# Mutating a nanobody against a Gemella pentapeptide repeat protein

Our target was a pentapeptide repeat-containing protein from unclassified Gemella, possibly just one domain of it.

Target sequence: MSQTELNEMIEKHRLWLNNEVGGVRLNLSGAYLSDADLRYANLSDANLSDANLRYANLRNADLNYANLRYVKAIAFIEYMAKDYDEKH

Starting nanobody, numbered sequentially: QVQLVESGGGLVQAGDSLRLSCAASGRTDSIIIMAWFRQAPGKEREFVAAIEWSDGDTYYADSVRGRFTISKDNAKNTVNLRMNSLKSEDTAIYYCAALAQEPDEETGRTQLKVYWGQGTQVTVSS

A model of the two together, with the target as the first chain:
């Protein structure tokens, strides 16, 4: 999935969160999102179960009530590694 | 907010074993993964090992698999790294890390936050 397609889905999710016309809840279950830019994205209530987020940038993303069940730990380890580099 | 305190580092000889501990305090109920990273002078940091807090699943860098064991003690909110068959290449500062899913106090929304210990030196001489 391209970053442009992902951004469009995130925008439809924003509409969904606000009960606006054209809103579609973000469902990225099992999606391959390696290297995706998700900085500052509002992912609240999104379904990210089993997503591959390796090397994805989740800095300042809102994950409130997001479904993160079975997200691969590799993605979280890479998130922590990037955090190390920024602070050290 | 989570505080992490590492202990157990020191000077050992190649082939020796060493056990690192990391005690977590504060809002420890929000921790989802704990991990060890290391960095030697002039080198890039390296992931060493991680453990998922709820399931206890473990993950290892290829360079340490079979020699290092990560484990947790839920009663004490500690994670341990048992290091066997140490090599000079294992010389580094070892950092404990915790990934937590916490509410942001200003917004009330859940965010991912990474906490780091101060590091503990492990030196392996030949």
């Amino acid at each position: 999935m391209s970053q442009t397609e992902l951004n469009e889905m995130i925008e439809k999710h924003r509409l969904w969160l606000n009960n606006e016309v054209g809103g579609v809840r973000l469902n990225l279950s099992g999606a391959y999102l390696s290297d995706a830019d998700l900085r500052y994205a509002n992912l609240s209530d999104a379904n990210l179960s089993d997503a591959n987020l390796r090397y994805a940038n989740l800095r300042n993303a809102d994950l409130n009530y997001a479904n993160l069940r079975y997200v691969k730990a590799i993605a979280f380890i890479e998130y922590m590694a990037k955090d190390y580099d920024e602070k050290h | 907010q989570v505080q992490l305190v590492e202990s157990g580092g020191g000077l050992v000889q190649a082939g020796d074993s060493l056990r690192l501990s990391c005690a977590a305090s504060g809002r420890t109920d929000s921790i989802i993964i704990m991990a060890w990273f290391r960095q030697a002078p002039g080198k890039e940091r390296e992931f060493v090992a991680a453990i998922e807090w709820s399931d206890g699943d473990t993950y290892y860098a290829d360079s340490v698999r079979g020699r290092f064991t990560i484990s947790k003690d839920n009663a004490k909110n500690t994670v341990n790294l048992r290091m066997n068959s140490l090599k000079s290449e294992d010389t580094a500062i070892y950092y404990c890390a915790a990934l937590a899913q916490e509410p942001d106090e200003e917004t009330g929304r859940t965010q991912l936050k990474v906490y780091w210990g101060q590091g503990t030196q492990v030196t392996v001489s030949s």

Every structure and binding outcome here was computed, and none was confirmed by experiment.

## Trial 1: I33D and T110S

We began with Ile33 in CDR1, which rested on the target's Ala73 and Phe76, and Thr110 in CDR3, which hydrogen-bonded to its Leu63 and Asn64. Predicted affinity held steady, so we kept the starting design. Asp33 retained only Ala73, and Ser110 merely grazed Asn64. New CDR2 contacts, including a salt bridge from Asp57 to target Lys72, may have compensated.

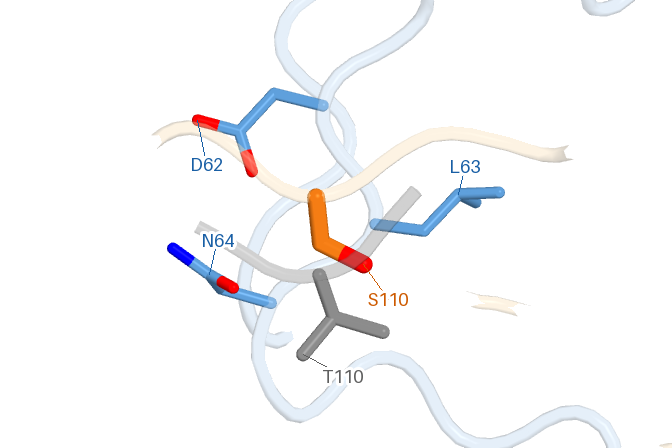
T110S beside target Asp62, Leu63 and Asn64, with the old side chain gray, the new one orange and target residues blue. Here and below, any dashes link polar atoms that lie close in one sampled model; the description keeps to bonds found in a majority of the models.

## Trial 2: I32E, A50S and L99A

Ile32 in CDR1 touched target Phe76, Ala50 in CDR2 touched Ile77, and Leu99 in CDR3 lay against Phe76, Tyr79 and Met80. The variant matched the starting design in silico and was set aside. Glu32 still reached Phe76, Ser50 made only glancing contact, and Ala99 kept just Met80. The pose shifted, and new salt bridges to the target's Lys72 and Asp45 perhaps offset the lost packing.

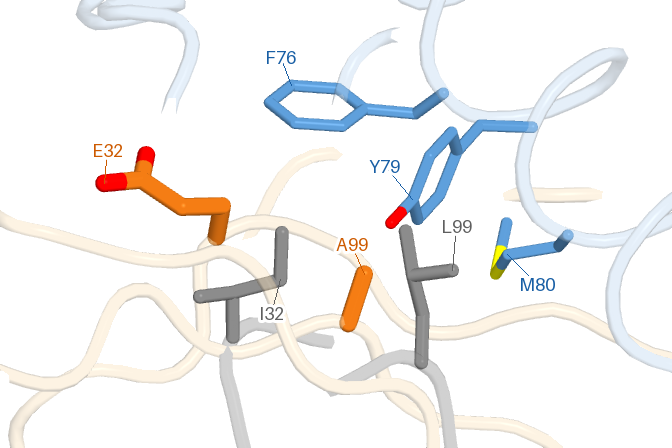
L99A and I32E with target Phe76, Tyr79 and Met80.

## Trial 3: R109P and V114S

In CDR3, Arg109 formed a salt bridge with target Asp62, while Val114 packed against Tyr79, Met80 and Asp83 and bonded through its backbone to Lys87. Predicted affinity decreased, and we dropped both mutations. No reliable pose emerged. Proline removes a charge and constrains the loop, and serine offers less hydrophobic surface, so either could have been responsible.

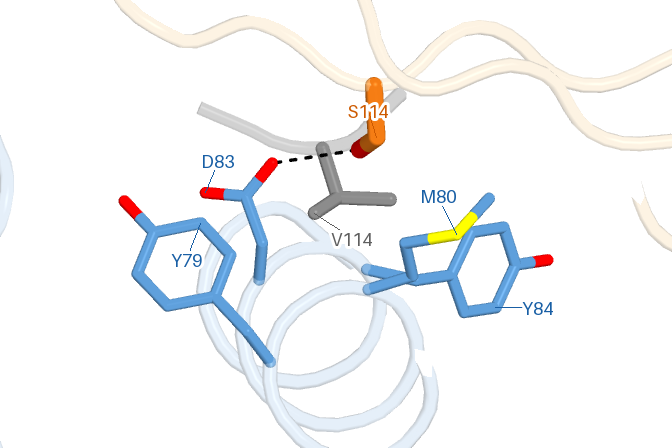
V114S near target Tyr79, Met80, Asp83 and Tyr84.

## Trial 4: A97L and L112I

Also in CDR3, Ala97 brushed target Met80, and Leu112 sat against Leu63 and Tyr79. This pair underperformed the starting design in silico and was discarded. Its placement was uncertain, so we could only guess that Leu97 was too bulky or that isoleucine's branching fitted poorly.

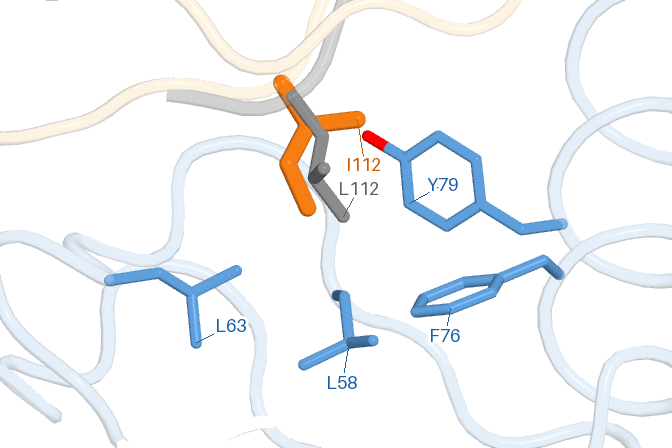
L112I laid onto the earlier pose, with target Leu58, Leu63, Phe76 and Tyr79.

## Trial 5: L99R and T110S

We returned to CDR3's Leu99, on the target's Phe76, Tyr79 and Met80, and Thr110, bonded to its Leu63 and Asn64. The mutations were predicted to diminish binding, leaving the starting design in place. There was no trustworthy pose, but Ser110 and Ala99 had each appeared in neutral variants. Suspicion therefore fell on arginine, a long, charged residue facing a hydrophobic patch.

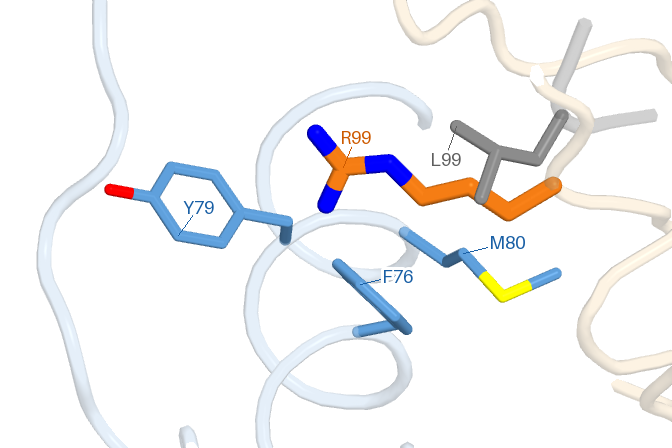
L99R facing target Phe76, Tyr79 and Met80.

## Trial 6: I33D and E52W

Ile33 in CDR1 contacted target Ala73 and Phe76, whereas Glu52 in CDR2 scarcely reached Ala73. Predicted affinity increased sharply, making this the running best.

Asp33 only skimmed the target, but Trp52 spread across its Arg54, Lys72, Ala73 and Ile74 and hydrogen-bonded to the Ala73 backbone. Nearby, the binder's Asp55 and Asp57 gained salt bridges to target Lys72 and Arg54, respectively, while Arg109 lost its bridge. Because I33D had been part of a neutral pair, tryptophan was the likelier cause. Its broad ring can cover both hydrophobic residues and the carbon stems of basic ones.

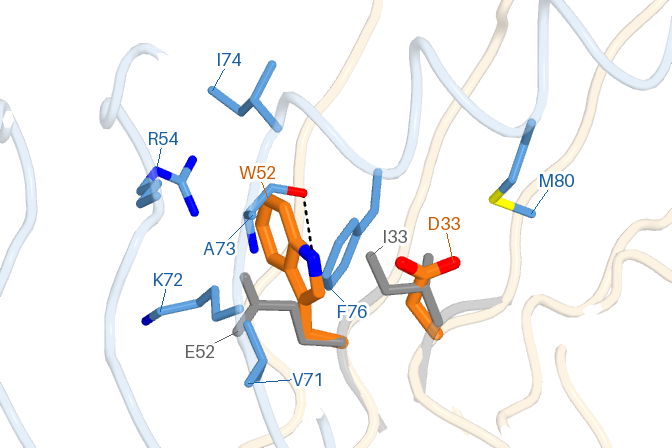
E52W and I33D, with the old binder laid onto the new pose, among target Arg54, Lys72, Ala73, Ile74, Phe76 and Met80.

## Trial 7: Q101N and Q111E

Gln101 in CDR3 hydrogen-bonded to the target backbone at Ala66 and Leu68, and Gln111 in the same loop had no lasting contact. Together the mutations were predicted to stabilize the complex, and we carried both forward. Asn101 kept the Leu68 bond, Glu111 settled against target Tyr65, and the binder's Thr110 gained a bond to that tyrosine's backbone. CDR3 probably sat more snugly, though we could not divide the credit.

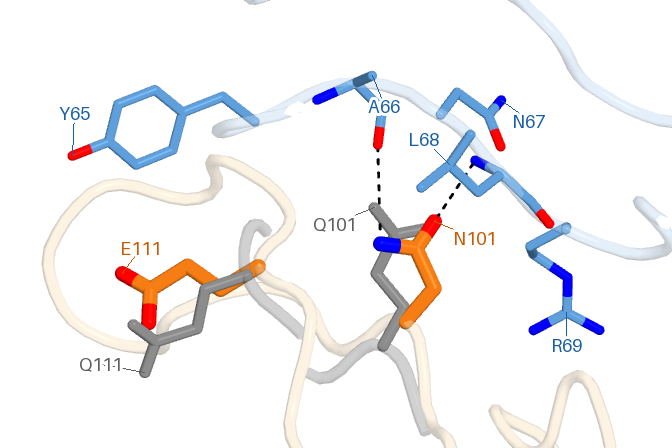
Q101N and Q111E along the target loop from Tyr65 to Arg69.

## Trial 8: S54D, E111K and L112R

Ser54 in CDR2 touched target Tyr70. In CDR3, Glu111 touched Tyr65, and Leu112 now lay on Leu68 and Tyr79. The variant fell far short of the running best in silico and was rejected. All three replacements kept those partners, and Arg112 added Leu63, but the binder's Val114 and Trp116 lost contacts with target Lys87 and His88. Placing a charge among hydrophobic residues at position 112 was one plausible cost.

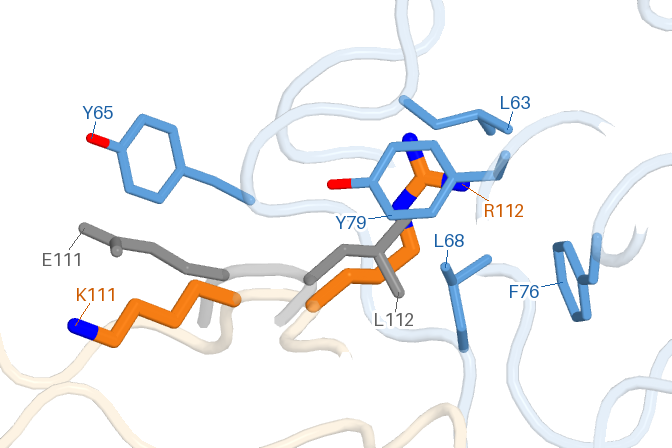
L112R and E111K with target Leu63, Tyr65, Leu68, Phe76 and Tyr79.

## Trial 9: D29W and A35I

In CDR1, Asp29 bonded through its backbone to target Arg69, and Ala35 touched Met80. Predicted affinity was essentially unchanged, so the running best stayed. Trp29 traded the bond for packing on Arg69, and Ile35 contacted Met80 while the framework's Phe37 lost it. The extra bulk seemed only to exchange one contact for another.

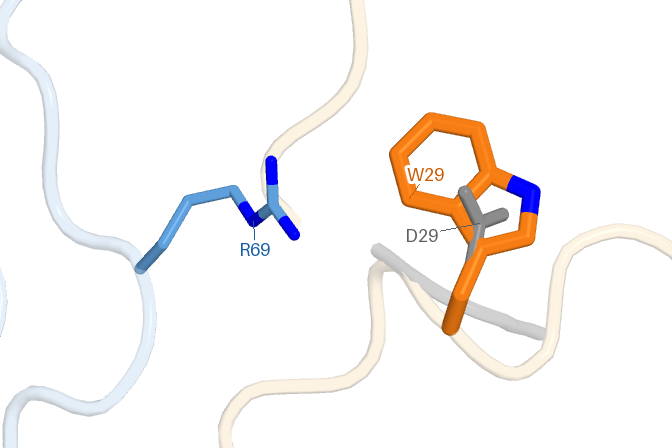
D29W beside target Arg69.

## Trial 10: D29E and V114M

Next came CDR1's Asp29 again, bonded to target Arg69, and CDR3's Val114, nestled against Tyr79, Met80 and Asp83. These mutations were predicted to destabilize the complex severely, and neither was kept. No dependable pose was found. Since position 29 had accepted tryptophan, the likelier problem was methionine overfilling a site suited to compact valine.

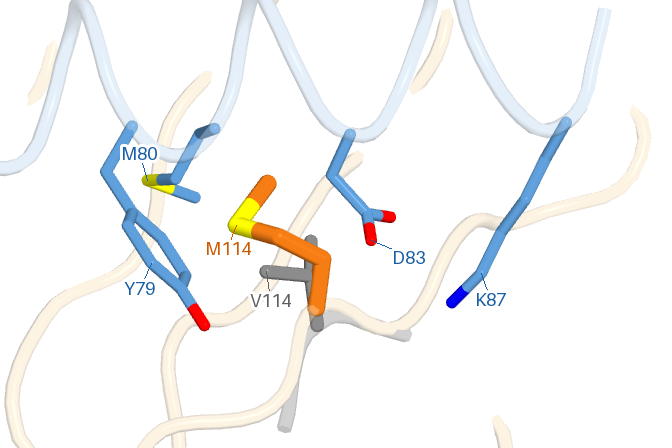
V114M laid onto the earlier pose, with target Tyr79, Met80, Asp83 and Lys87.

## Trial 11: R109D, E111R and V114R

Within CDR3, Arg109 now formed a salt bridge with target Asp45, both it and Glu111 touched Tyr65, and Val114 occupied its site by Met80. Predicted affinity decreased steeply, and the running best stood. The variant could not be placed reliably. Asp109 might have repelled Asp45, and Arg114 might have crowded the helix, but neither effect was isolated.

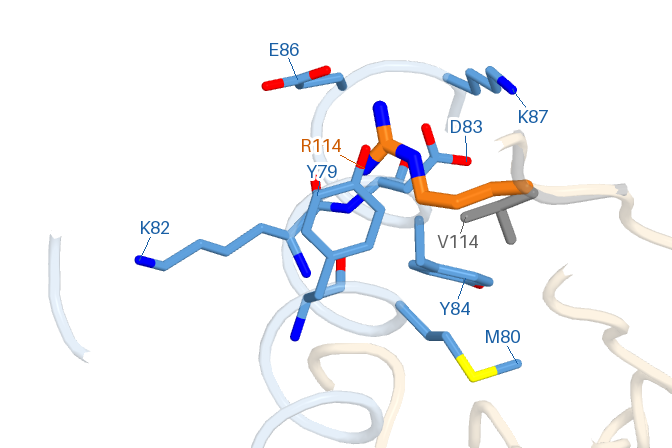
V114R laid onto the earlier pose, near target Tyr79, Met80, Asp83 and Lys87.

## Trial 12: D55E and N101V

Asp55 in CDR2 paired with target Lys72, and Asn101 in CDR3 bonded to the Leu68 backbone. The pair was predicted to diminish binding greatly, so we discarded it. Neither replacement held a steady contact, the pose moved, and CDR2's polar links to target Arg54 disappeared. Valine's side chain cannot hydrogen-bond, and glutamate, despite keeping the charge, may have had the wrong reach.

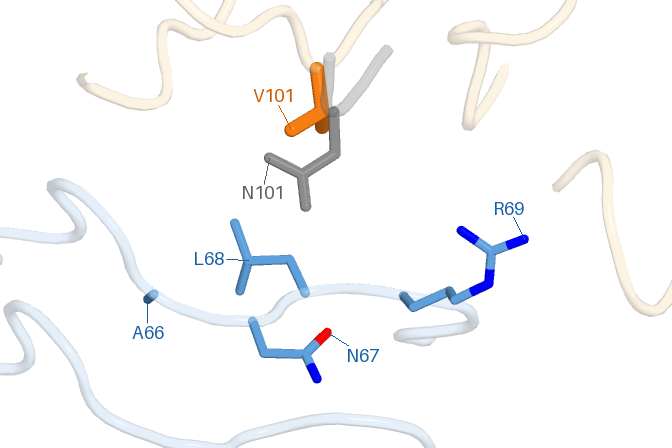
N101V beside target Ala66, Asn67, Leu68 and Arg69.

## Trial 13: S54H and Y59F

In CDR2, Ser54 rested on target Tyr70, and Tyr59 on Ile74 and Ile77. In silico, this variant underperformed by a wide margin and went no further. Yet His54 and Phe59 kept those partners, and Phe59 even added target Tyr55. The contacts did not explain the loss.

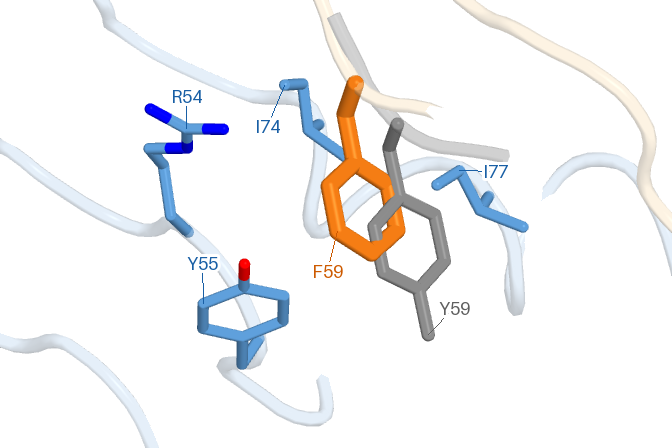
Y59F with target Arg54, Tyr55, Ile74 and Ile77.

## Trial 14: A100T and T110L

Ala100 in CDR3 had no stable partner, while Thr110 in that loop hydrogen-bonded to the target backbone at Tyr65 and Ala66. The mutations were predicted to boost binding, and both joined the running best. Thr100 still made no steady contact. Leu110 kept the backbone-to-backbone bond with Tyr65 and packed on target Asn67. That packing may have outweighed the lost hydroxyl, although Thr100 could have helped shape the loop.

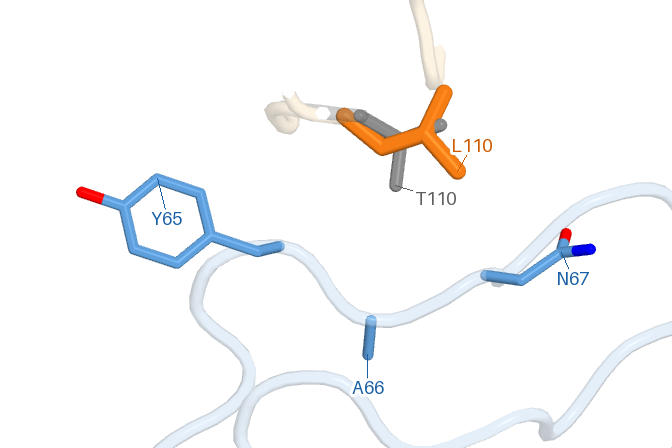
T110L against target Tyr65, Ala66 and Asn67.

## Trial 15: S30N, A50V and D104N

Ser30 in CDR1 grazed target Arg69, Ala50 in CDR2 touched Ile77, and Asp104 in CDR3 had no persistent contact. The variant outperformed the running best in silico and replaced it. Neither asparagine gained a partner, and Val50 stayed on Ile77. Elsewhere, the framework's Arg45 added packing on target Asp85, while the binder's Ile32 left Phe76. Valine perhaps filled the hydrophobic space better, but it was never tested alone.

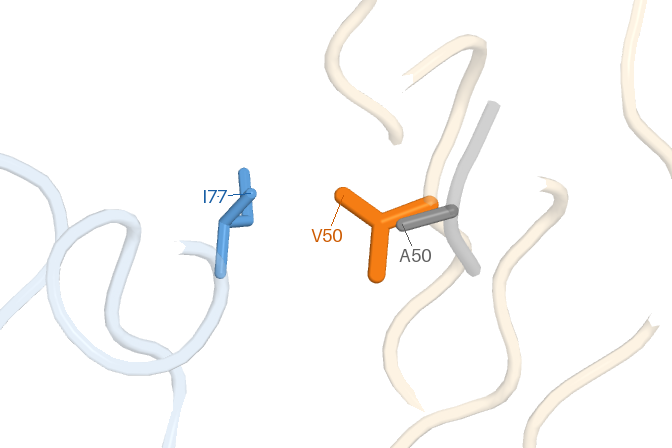
A50V against target Ile77.

## Trial 16: D29N and L112R

Asp29 in CDR1 now only brushed target Arg69, while Leu112 in CDR3 packed on Leu68 and Tyr79 and bonded through its backbone to the latter. A large decrease in predicted affinity followed, and we kept neither mutation. The pose was unresolved. Both variants carrying Arg112 had now fared much worse, suggesting that this hydrophobic site disfavored its charge or length.

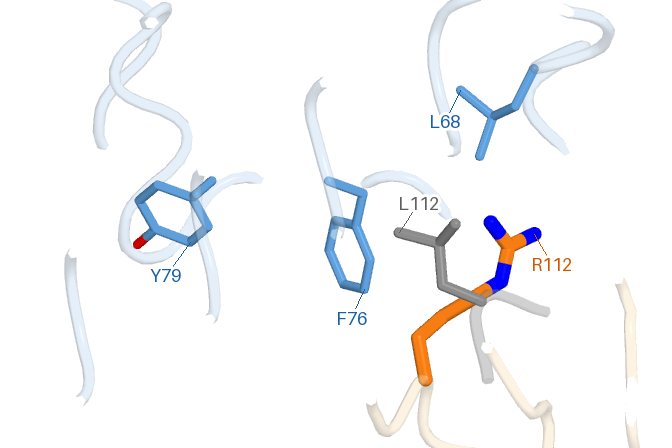
L112R near target Leu68, Phe76 and Tyr79.

## Trial 17: I32Y and L110S

Ile32 in CDR1 leaned on target Leu68, and Leu110 in CDR3 on Asn67. This pair was predicted to destabilize the complex strongly and was dropped. Tyr32 packed on and hydrogen-bonded to Leu68 and Arg69, but the binder's Asn101 lost its own Leu68 bond. Ser110 made a backbone bond to target Tyr65 without the Asn67 packing. Tyrosine may have displaced a useful contact, and the missing leucine may also have mattered.

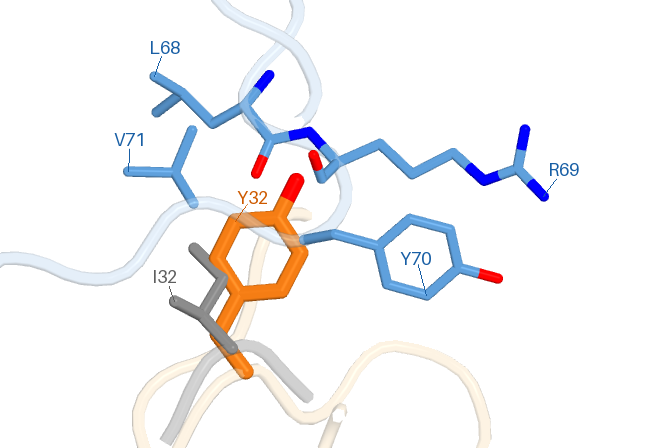
I32Y beside target Leu68, Arg69, Tyr70 and Val71.

## What this target wants from a binder

The best design came from trial 15 and carried S30N, I33D, A50V, E52W, A100T, Q101N, D104N, T110L and Q111E. It far outperformed the starting nanobody in silico, with a confidently modelled interface.

Final sequence: QVQLVESGGGLVQAGDSLRLSCAASGRTDNIIDMAWFRQAPGKEREFVAVIWWSDGDTYYADSVRGRFTISKDNAKNTVNLRMNSLKSEDTAIYYCAALTNEPNEETGRLELKVYWGQGTQVTVSS

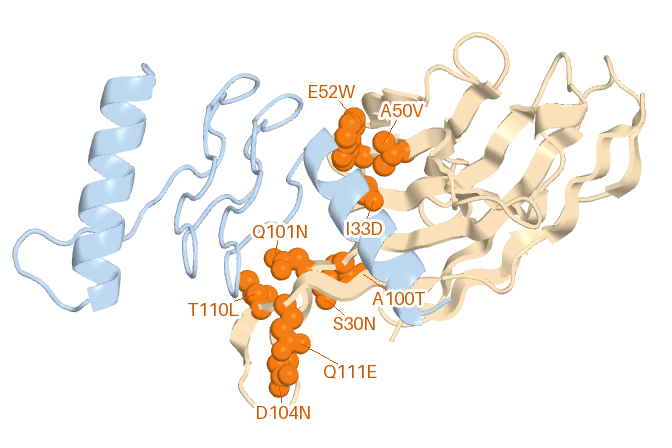
The final complex, with the target pale blue, the binder pale orange and the mutated side chains as orange spheres.

The predictions favored hydrophobic cover for the target's helical surface: Val50, Phe47 and Tyr59 on its Ile77, and Leu99, Leu112 and compact Val114 around its Tyr79. Framework residues, never mutated, completed this face, with Phe37 on target Met80, Gln39, Tyr95 and Trp116 on Tyr84, and Arg45 paired with Asp85.

Against the target's loops, the predictions favored a large aromatic at binder position 52, flanked by aspartates at 55 and 57 for the basic Lys72 and Arg54. In CDR3 they favored a hydrogen-bonding amide at 101, leucine at 110, and Arg109 opposite target Asp45.

They argued against arginine at binder positions 99, 112 and 114, against replacing Val114 at all, and against assuming that conservative swaps or extra contacts would help. Because mutations always came in groups, each single-position preference remained an inference.